# Editing a minibinder against an archaeal DUF11 protein

The starting design was an 88-residue minibinder that laid two helices against its target, a DUF11 domain-containing protein from a Candidatus Bathyarchaeota archaeon. All structures and binding outcomes here were predicted by computation, and none was measured in an assay.

Target sequence, possibly one domain of the protein: MRPLVPYSDPNFSKQVEFVLCQSLGACHSGEFTADDLNAPLGVPKKAGKIGNIFLSCEQSGKDDSATLSFTCDVRINAVSCLTTPPAIAHVSGEVSQQKTTVVAGDTGITQAVVNRAADTFNPGDIITYDLVITRTSSPTTEIRTPCIVVELEPHSPSY

Starting design: SEEEELRRLARQQVRVVLQVAKMVIRGLEILLQGGYTEEERRYLERKRRLFEENYEEIREMMRRNGASEEELREFEELVEELRRLRRQ

Computed backbone of the complex, before any changes:
């Protein structure tokens, strides 16, 4: 996935362009039942470092008899930039299946920890992700709409 | 074609904007329950402010990137939810 929004668009404020346009993301539609490996996420336009990485879903699924979970690794030129990949898991008895790793307090989540020794990118570097599911053959409810968001912190702000 | 790829990427950016808004809302709901760090709170409040203060610019960006009327309506609803959460 490549960023599309041009830096010179006169209808963007620099603040909006920097925060929202400097994010890479991928959202799967519908049920997620199989791994999505070495999937493209984007090619940054400027040198910089990885900021925050967040994982979310509209529905974490349900399987009270076994593990139902997913995790996402993020790589710069095939080398992981994560010490801890973010993850979301079903938790028996949970109130909401809509989940995010933005805050530690959501149920059944693991927040990403970026490897600050491997977080730097240059223009043209290829950023990819592995979205990996752990599931049985018959969960009661499938995982739906997993999304990964990767914030980029360029060394210089966009103009 | 390259033009089709660019349109697909533009549409994906619309979905990313909606997803970030949803994540911020969910994060703010969790903060109301306690058990957060100050850094998490500041991050979420900064994002909420950016959506609220830049609503029209973001909406216009979404439209130029091919957002449907349904997606634009969803964005309006998400920002209204952010405003309701601030009032709590």

The binder's first helix crossed the target's strands, with Val16, Gln19, Val20 and Met23 on a surface that included target Gly25, Cys27, Phe54 and Val149. Binder Lys22 and Arg26 paired with target Glu58 and Asp106, while binder Ile30 rested on the target loop around Val103.

From the second helix, Glu40 reached the same loop, and Tyr43 and Lys47 met target Glu151. Farther along, binder Leu50, Asn54 and Ile58 lay against a target helix.

## E5N and R26N

Applied to the starting design, E5N and R26N were predicted to disfavor binding strongly. Both sat in the first helix, where position 5 had no lasting target contact before or after. Binder Arg26 had formed a salt bridge with target Asp106 and a hydrogen bond to the Gln98 backbone. The shorter, neutral asparagine kept only the contact with target Thr100. That loss was the likelier cause, although the edits were not separated. The starting design remained the incumbent, meaning the best design so far.

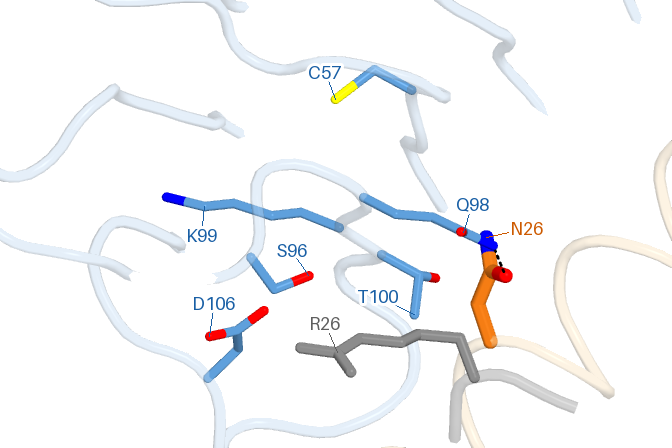
R26N near target Gln98, Thr100 and Asp106, with the old side chain gray, the new one orange and target residues blue. Throughout, dashed lines are the polar contacts of just the one model drawn; the text counts only contacts that most of the models share.

## E40F

The E40F substitution greatly reduced predicted affinity. In the second helix, binder Glu40 had leaned on target Val103 and hydrogen-bonded to Gln111 and the Ala104 backbone. A phenyl ring cannot make those bonds, which may explain the result, but the mutant could not be placed reliably enough to describe its contacts.

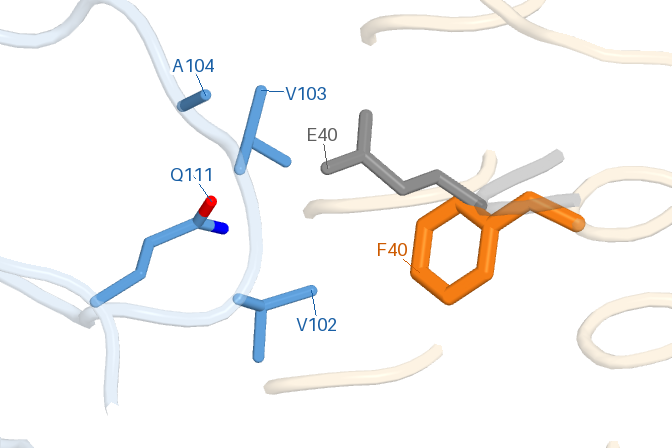
E40F beside target Val103, Ala104 and Gln111.

## G35N and I58V

G35N and I58V together appeared to leave modelled affinity higher. In a binder loop, Asn35 grazed target Val103 and Gly105, where glycine had made no stable contact. In the second helix, the smaller Val58 kept isoleucine's contact with target Val16 but gave up Leu20. These modest changes did not clearly explain the gain. Both edits were carried forward in the new incumbent.

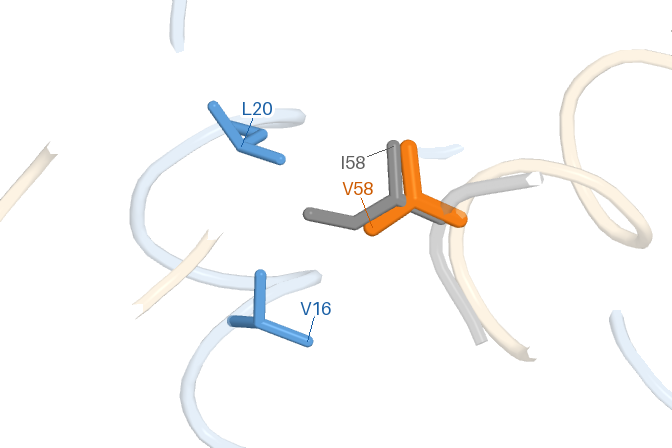
I58V beside target Val16 and Leu20.

## I30R

Carrying I30R, the binder was impaired in predicted binding relative to the incumbent. Its first-helix Ile30 had fitted against target Val103, Gly105 and Asp106. Arginine lost Gly105 but added a salt bridge to Asp106 and a hydrogen bond to the target's Gln98 backbone. Elsewhere, binder Asn54 gained a hydrogen bond to target Gln15. The new polar contacts perhaps failed to repay the cost of stripping water from a charge and losing a compact hydrophobic fit.

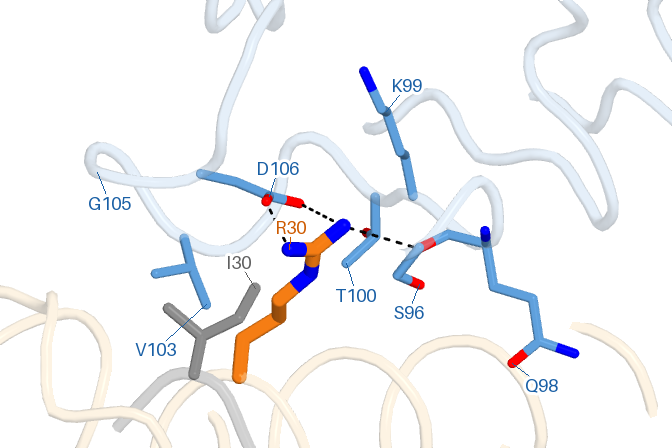
I30R among target Gln98, Val103, Gly105 and Asp106.

## F51S

The F51S mutant was computed to bind far more weakly than the incumbent. Binder Phe51, in the second helix, had rested against target Leu20, whereas serine touched Phe18. Replacing a large ring with a small polar group plausibly removed hydrophobic packing, either at the interface or within the binder.

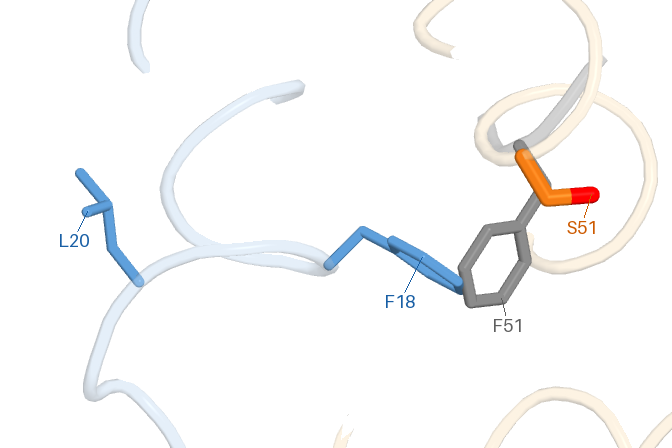
F51S with target Phe18 and Leu20.

## E40S

With E40S, the prediction was a binder likely looser than the incumbent. Serine still touched target Val103, but the hydrogen bonds to Ala104 and Gln111 disappeared. Polarity alone seemed insufficient at this position, probably because serine lacked glutamate's reach.

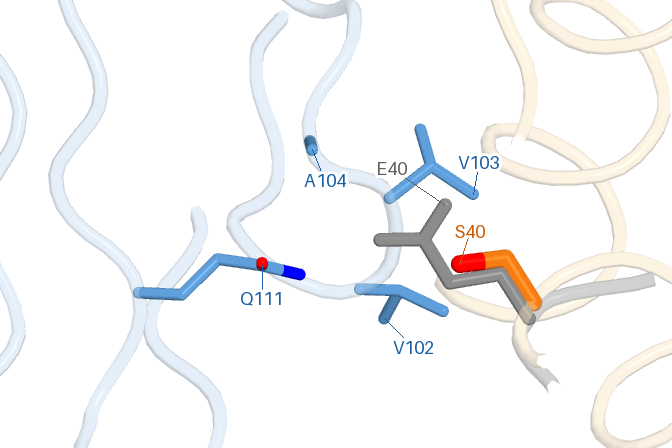
E40S near target Val103, Ala104 and Gln111.

## E2P, E3S, R15L and Q19M

Applied to the incumbent, E2P, E3S, R15L and Q19M favored binding in the model. All lay in the first helix, with positions 2 and 3 staying off the interface. Binder Leu15 reached target Cys27, where arginine had held no steady contact. Binder Met19 kept glutamine's contacts with target Cys27 and Cys147 and also lay against Ser56.

Nearby, binder Gln12 moved its hydrogen bond from the backbone of target Gly25 to that of Cys27, and binder Gln13 met target Tyr7. Better nonpolar cover around the cysteines was a reasonable explanation, though no single edit could be credited. All four passed into the new incumbent.

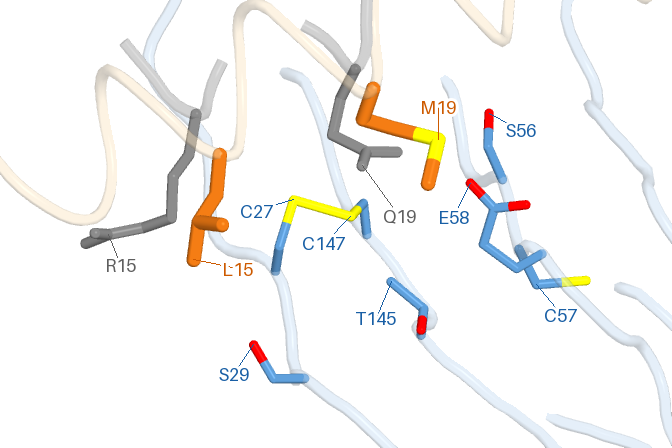
Q19M and R15L around target Cys27, Ser56 and Cys147.

## L9Q and Y43F

The L9Q and Y43F substitutions reduced predicted affinity. In the first helix, Gln9 lost leucine's contact with target Tyr7. In the second, Phe43 preserved the ring's contacts with target Phe54, Val102 and Glu151, but had no hydroxyl to hydrogen-bond with Glu151. Either loss could have contributed.

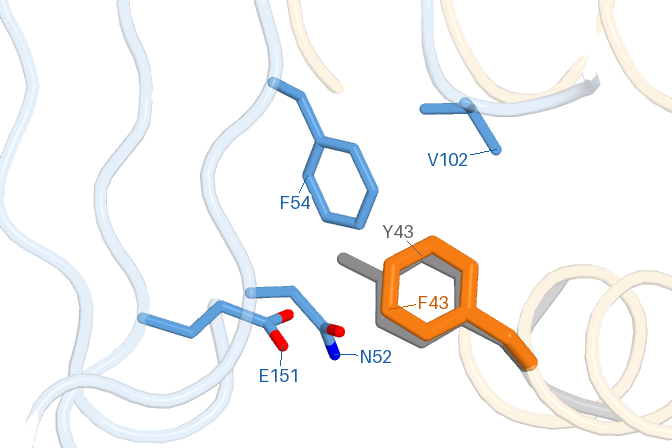
Y43F against target Phe54, Val102 and Glu151.

## Q12Y, K22A, E40D and R64A

Together, Q12Y, K22A, E40D and R64A seemed to leave computed affinity much lower. Binder Ala22 lost the salt bridge to target Glu58. Binder Asp40, shorter than glutamate, retained the bond to target Ala104 but not Gln111. Binder Tyr12 traded target Ala26 and Cys27 for Leu24, Gly25 and Leu41, while binder position 64 still only brushed target Arg2.

Some contacts formed elsewhere, but binder Leu15 left target Cys27. The lost polar interactions were plausible causes, though four simultaneous edits prevented a firm assignment.

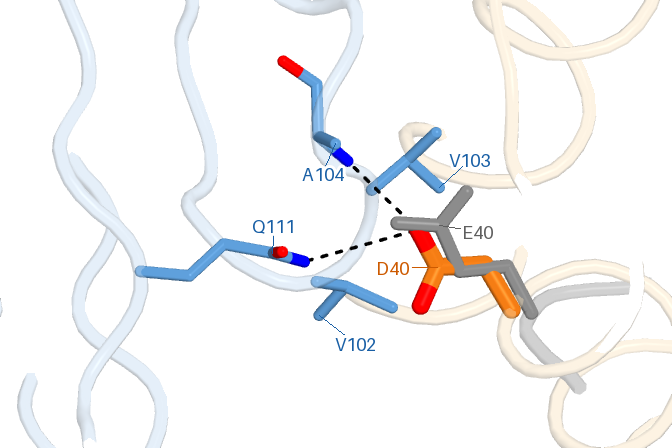
E40D alongside target Val103, Ala104 and Gln111.

## R8Q, V16E, F51Y and E60Y

Carrying R8Q, V16E, F51Y and E60Y, the binder was severely impaired in modelled binding. Its positions 8 and 60 stayed clear of the target. Binder Tyr51 met target Val19, whereas Phe51 had no persistent contact in this incumbent. Binder Glu16 kept valine's contact with target Gly25, added Leu20 and hydrogen-bonded to Ser23. Placing a charge in these largely nonpolar surroundings may have outweighed the added contacts, but V16E was not tested alone.

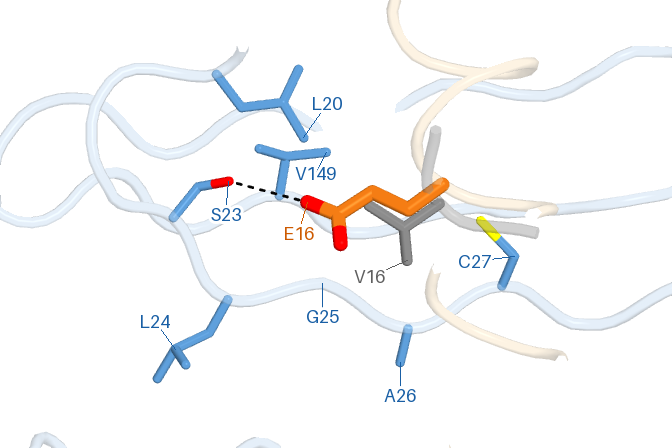
V16E among target Leu20, Ser23, Gly25 and Val149.

## K22Q and R64I

The mutant with K22Q and R64I was predicted to bind far more weakly than the incumbent. Neutral Gln22 in the binder lost the pairing with target Glu58, and second-helix Ile64 lost arginine's faint touch on target Arg2. Binder Leu6 and Leu31 gained contacts with target Val5 and Val103, while binder Leu15 again left target Cys27. The parallel with K22A suggested that the salt bridge mattered, although both lysine replacements came with other edits.

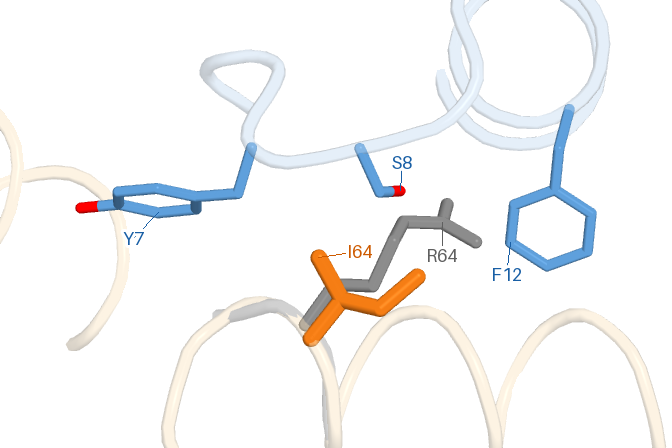
R64I near target Tyr7, Ser8 and Phe12, with the old binder laid onto the new pose.

## I30L and E57H

I30L and E57H gave a binder expected to be looser than the incumbent. Binder Leu30 held target Val103 and Asp106 but missed Gly105. In the second helix, position 57 exchanged a glancing contact with target Gln15 for one with Phe12. Binder Gln12 and Val16 also changed partners. Leucine differs from isoleucine only in branching, so shape may have mattered at position 30, though His57 could have contributed.

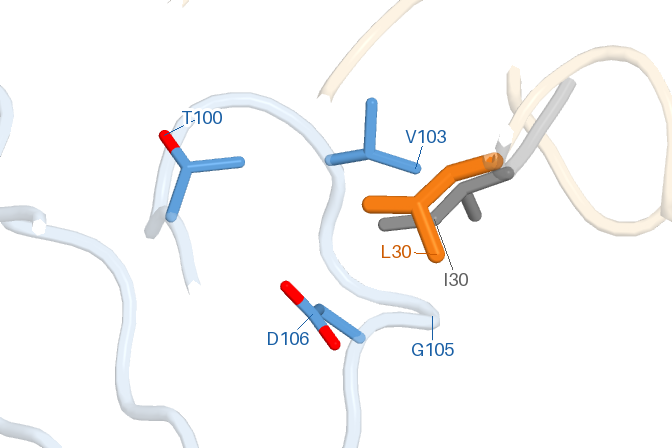
I30L against target Val103, Gly105 and Asp106.

## L9P

Applied to the incumbent, L9P was roughly neutral for predicted binding. Proline lost leucine's contact with target Tyr7, and the pose shifted. Binder Gln12 and Leu15 left target Cys27, but Gln12 found the backbone of target Leu41, and binder Met19 gained target Gly25 and Ala26. Gains may have offset losses, and the incumbent stayed.

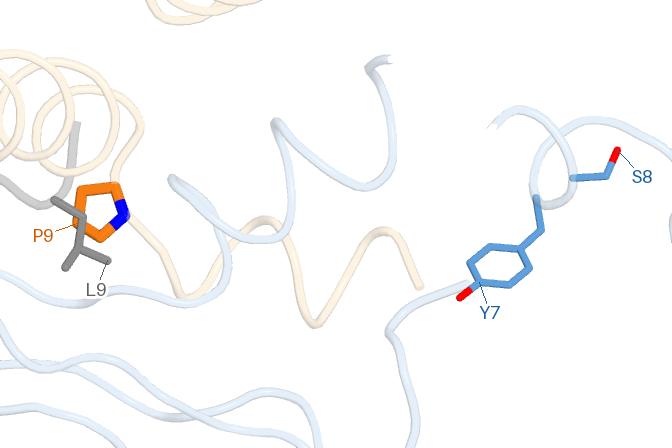
L9P beside target Tyr7 and Ser8.

## M23P

The M23P substitution was about neutral with respect to computed affinity. Binder Met23 had touched target Phe54, Thr100 and Val102, whereas proline touched Phe54 and Ser56. Binder Met19 and Leu44 gained contacts as Gln12, Gln13 and Leu15 lost some. Proline usually disrupts the middle of a helix, and the contacts did not readily explain this tolerance. The edit was not kept.

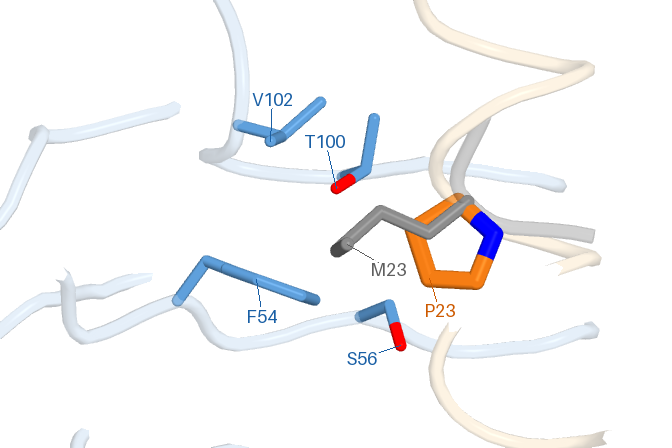
M23P among target Phe54, Ser56, Thr100 and Val102.

## I30K

I30K appeared to leave predicted affinity far lower. Like arginine, lysine formed a salt bridge with target Asp106 and kept Val103 but lost Gly105. Binder Gln12 and Leu15 also let go of target Cys27, although binder Met19 and Asn35 gained contacts. Every replacement of Ile30 had lost that position's contact with Gly105, suggesting that fit against this loop counted for more than charge pairing.

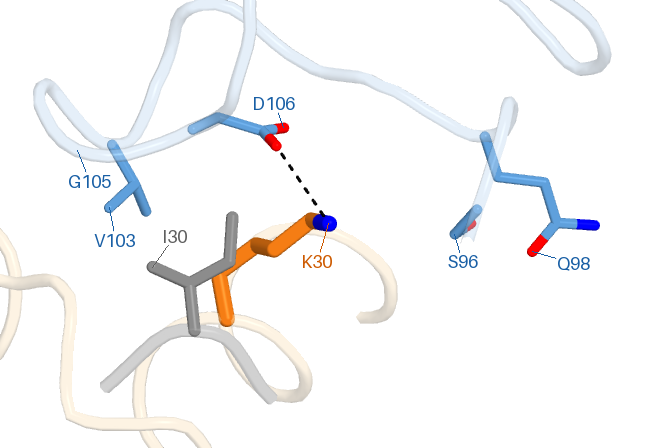
I30K near target Val103, Gly105 and Asp106.

## L9M

Carrying L9M, the binder was essentially unchanged in modelled binding, and the incumbent stayed. Methionine touched target Val5 instead of Tyr7. Binder Gln13 also left Tyr7, and binder Lys47 lost a hydrogen bond to the target's Val19 backbone. Together with L9P, this suggested that position 9 was tolerant and pointed indirectly to Y43F as the costlier partner of L9Q.

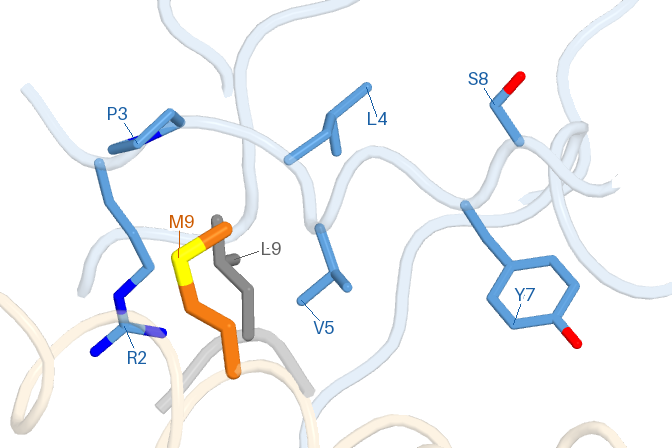
L9M with target Val5 and Tyr7.

## V20I

The V20I mutant was predicted to bind more strongly than the incumbent. In the first helix, both valine and isoleucine lay against target Val149. No new partner appeared, and binder Gln13 and Met61 lost contacts with target Tyr7 and Phe12, so the contacts alone did not explain the gain. Isoleucine's extra carbon may have filled the nonpolar space beside Val149 more completely. The edit was kept.

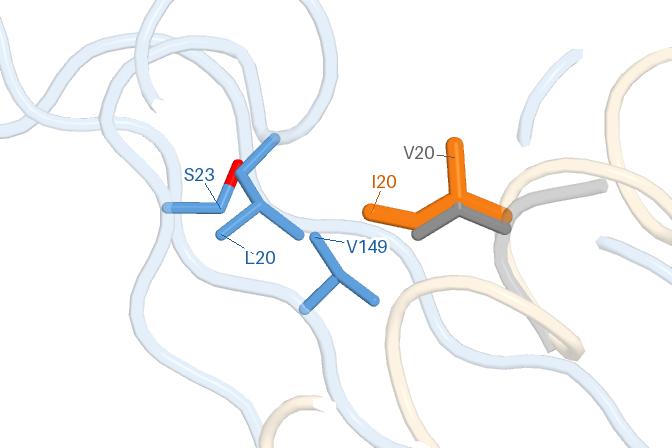
V20I near target Leu20, Ser23 and Val149.

## The final design

The best design overall carried E2P, E3S, R15L, Q19M, V20I, G35N and I58V. It was predicted to bind far better than the starting design, with a confidently modelled interface.

Final sequence: SPSEELRRLARQQVLVVLMIAKMVIRGLEILLQGNYTEEERRYLERKRRLFEENYEEVREMMRRNGASEEELREFEELVEELRRLRRQ

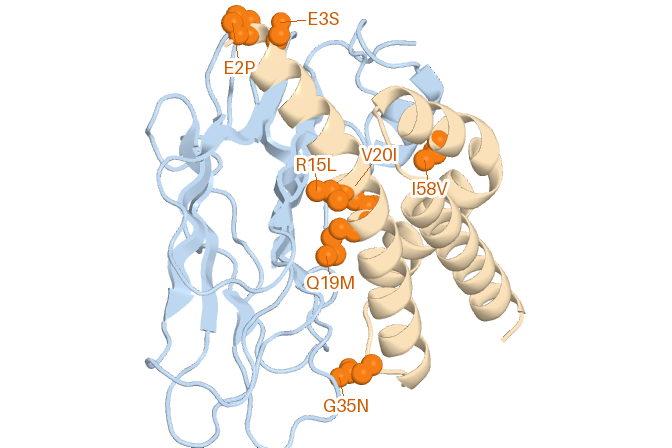
The final complex, with the target pale blue, the binder pale orange and side chains that differ from the start as orange spheres.

## What this target wants from a binder

The predictions favored nonpolar side chains along the binder's first helix: isoleucine at position 20 against target Val149, isoleucine at 30 against the Val103 loop, and leucine at 15 with methionine at 19 around Cys27, although that pair arrived with other edits. They also favored keeping phenylalanine over serine at binder position 51.

Around this packing, they favored polar groups with enough reach. The clearest case was binder Glu40, facing the target loop at Ala104. Evidence from combined edits also supported binder Lys22, Arg26 and Tyr43, opposite target Glu58, Asp106 and Glu151 respectively. Binder positions 9 and 23 tolerated the single edits tried.

By these predictions, the binder changes to avoid were a positive charge at 30, a short or aromatic residue at 40 and a small polar residue at 51. Less certainly, they argued against placing an acid at 16 or removing the positive charges at 22 and 26.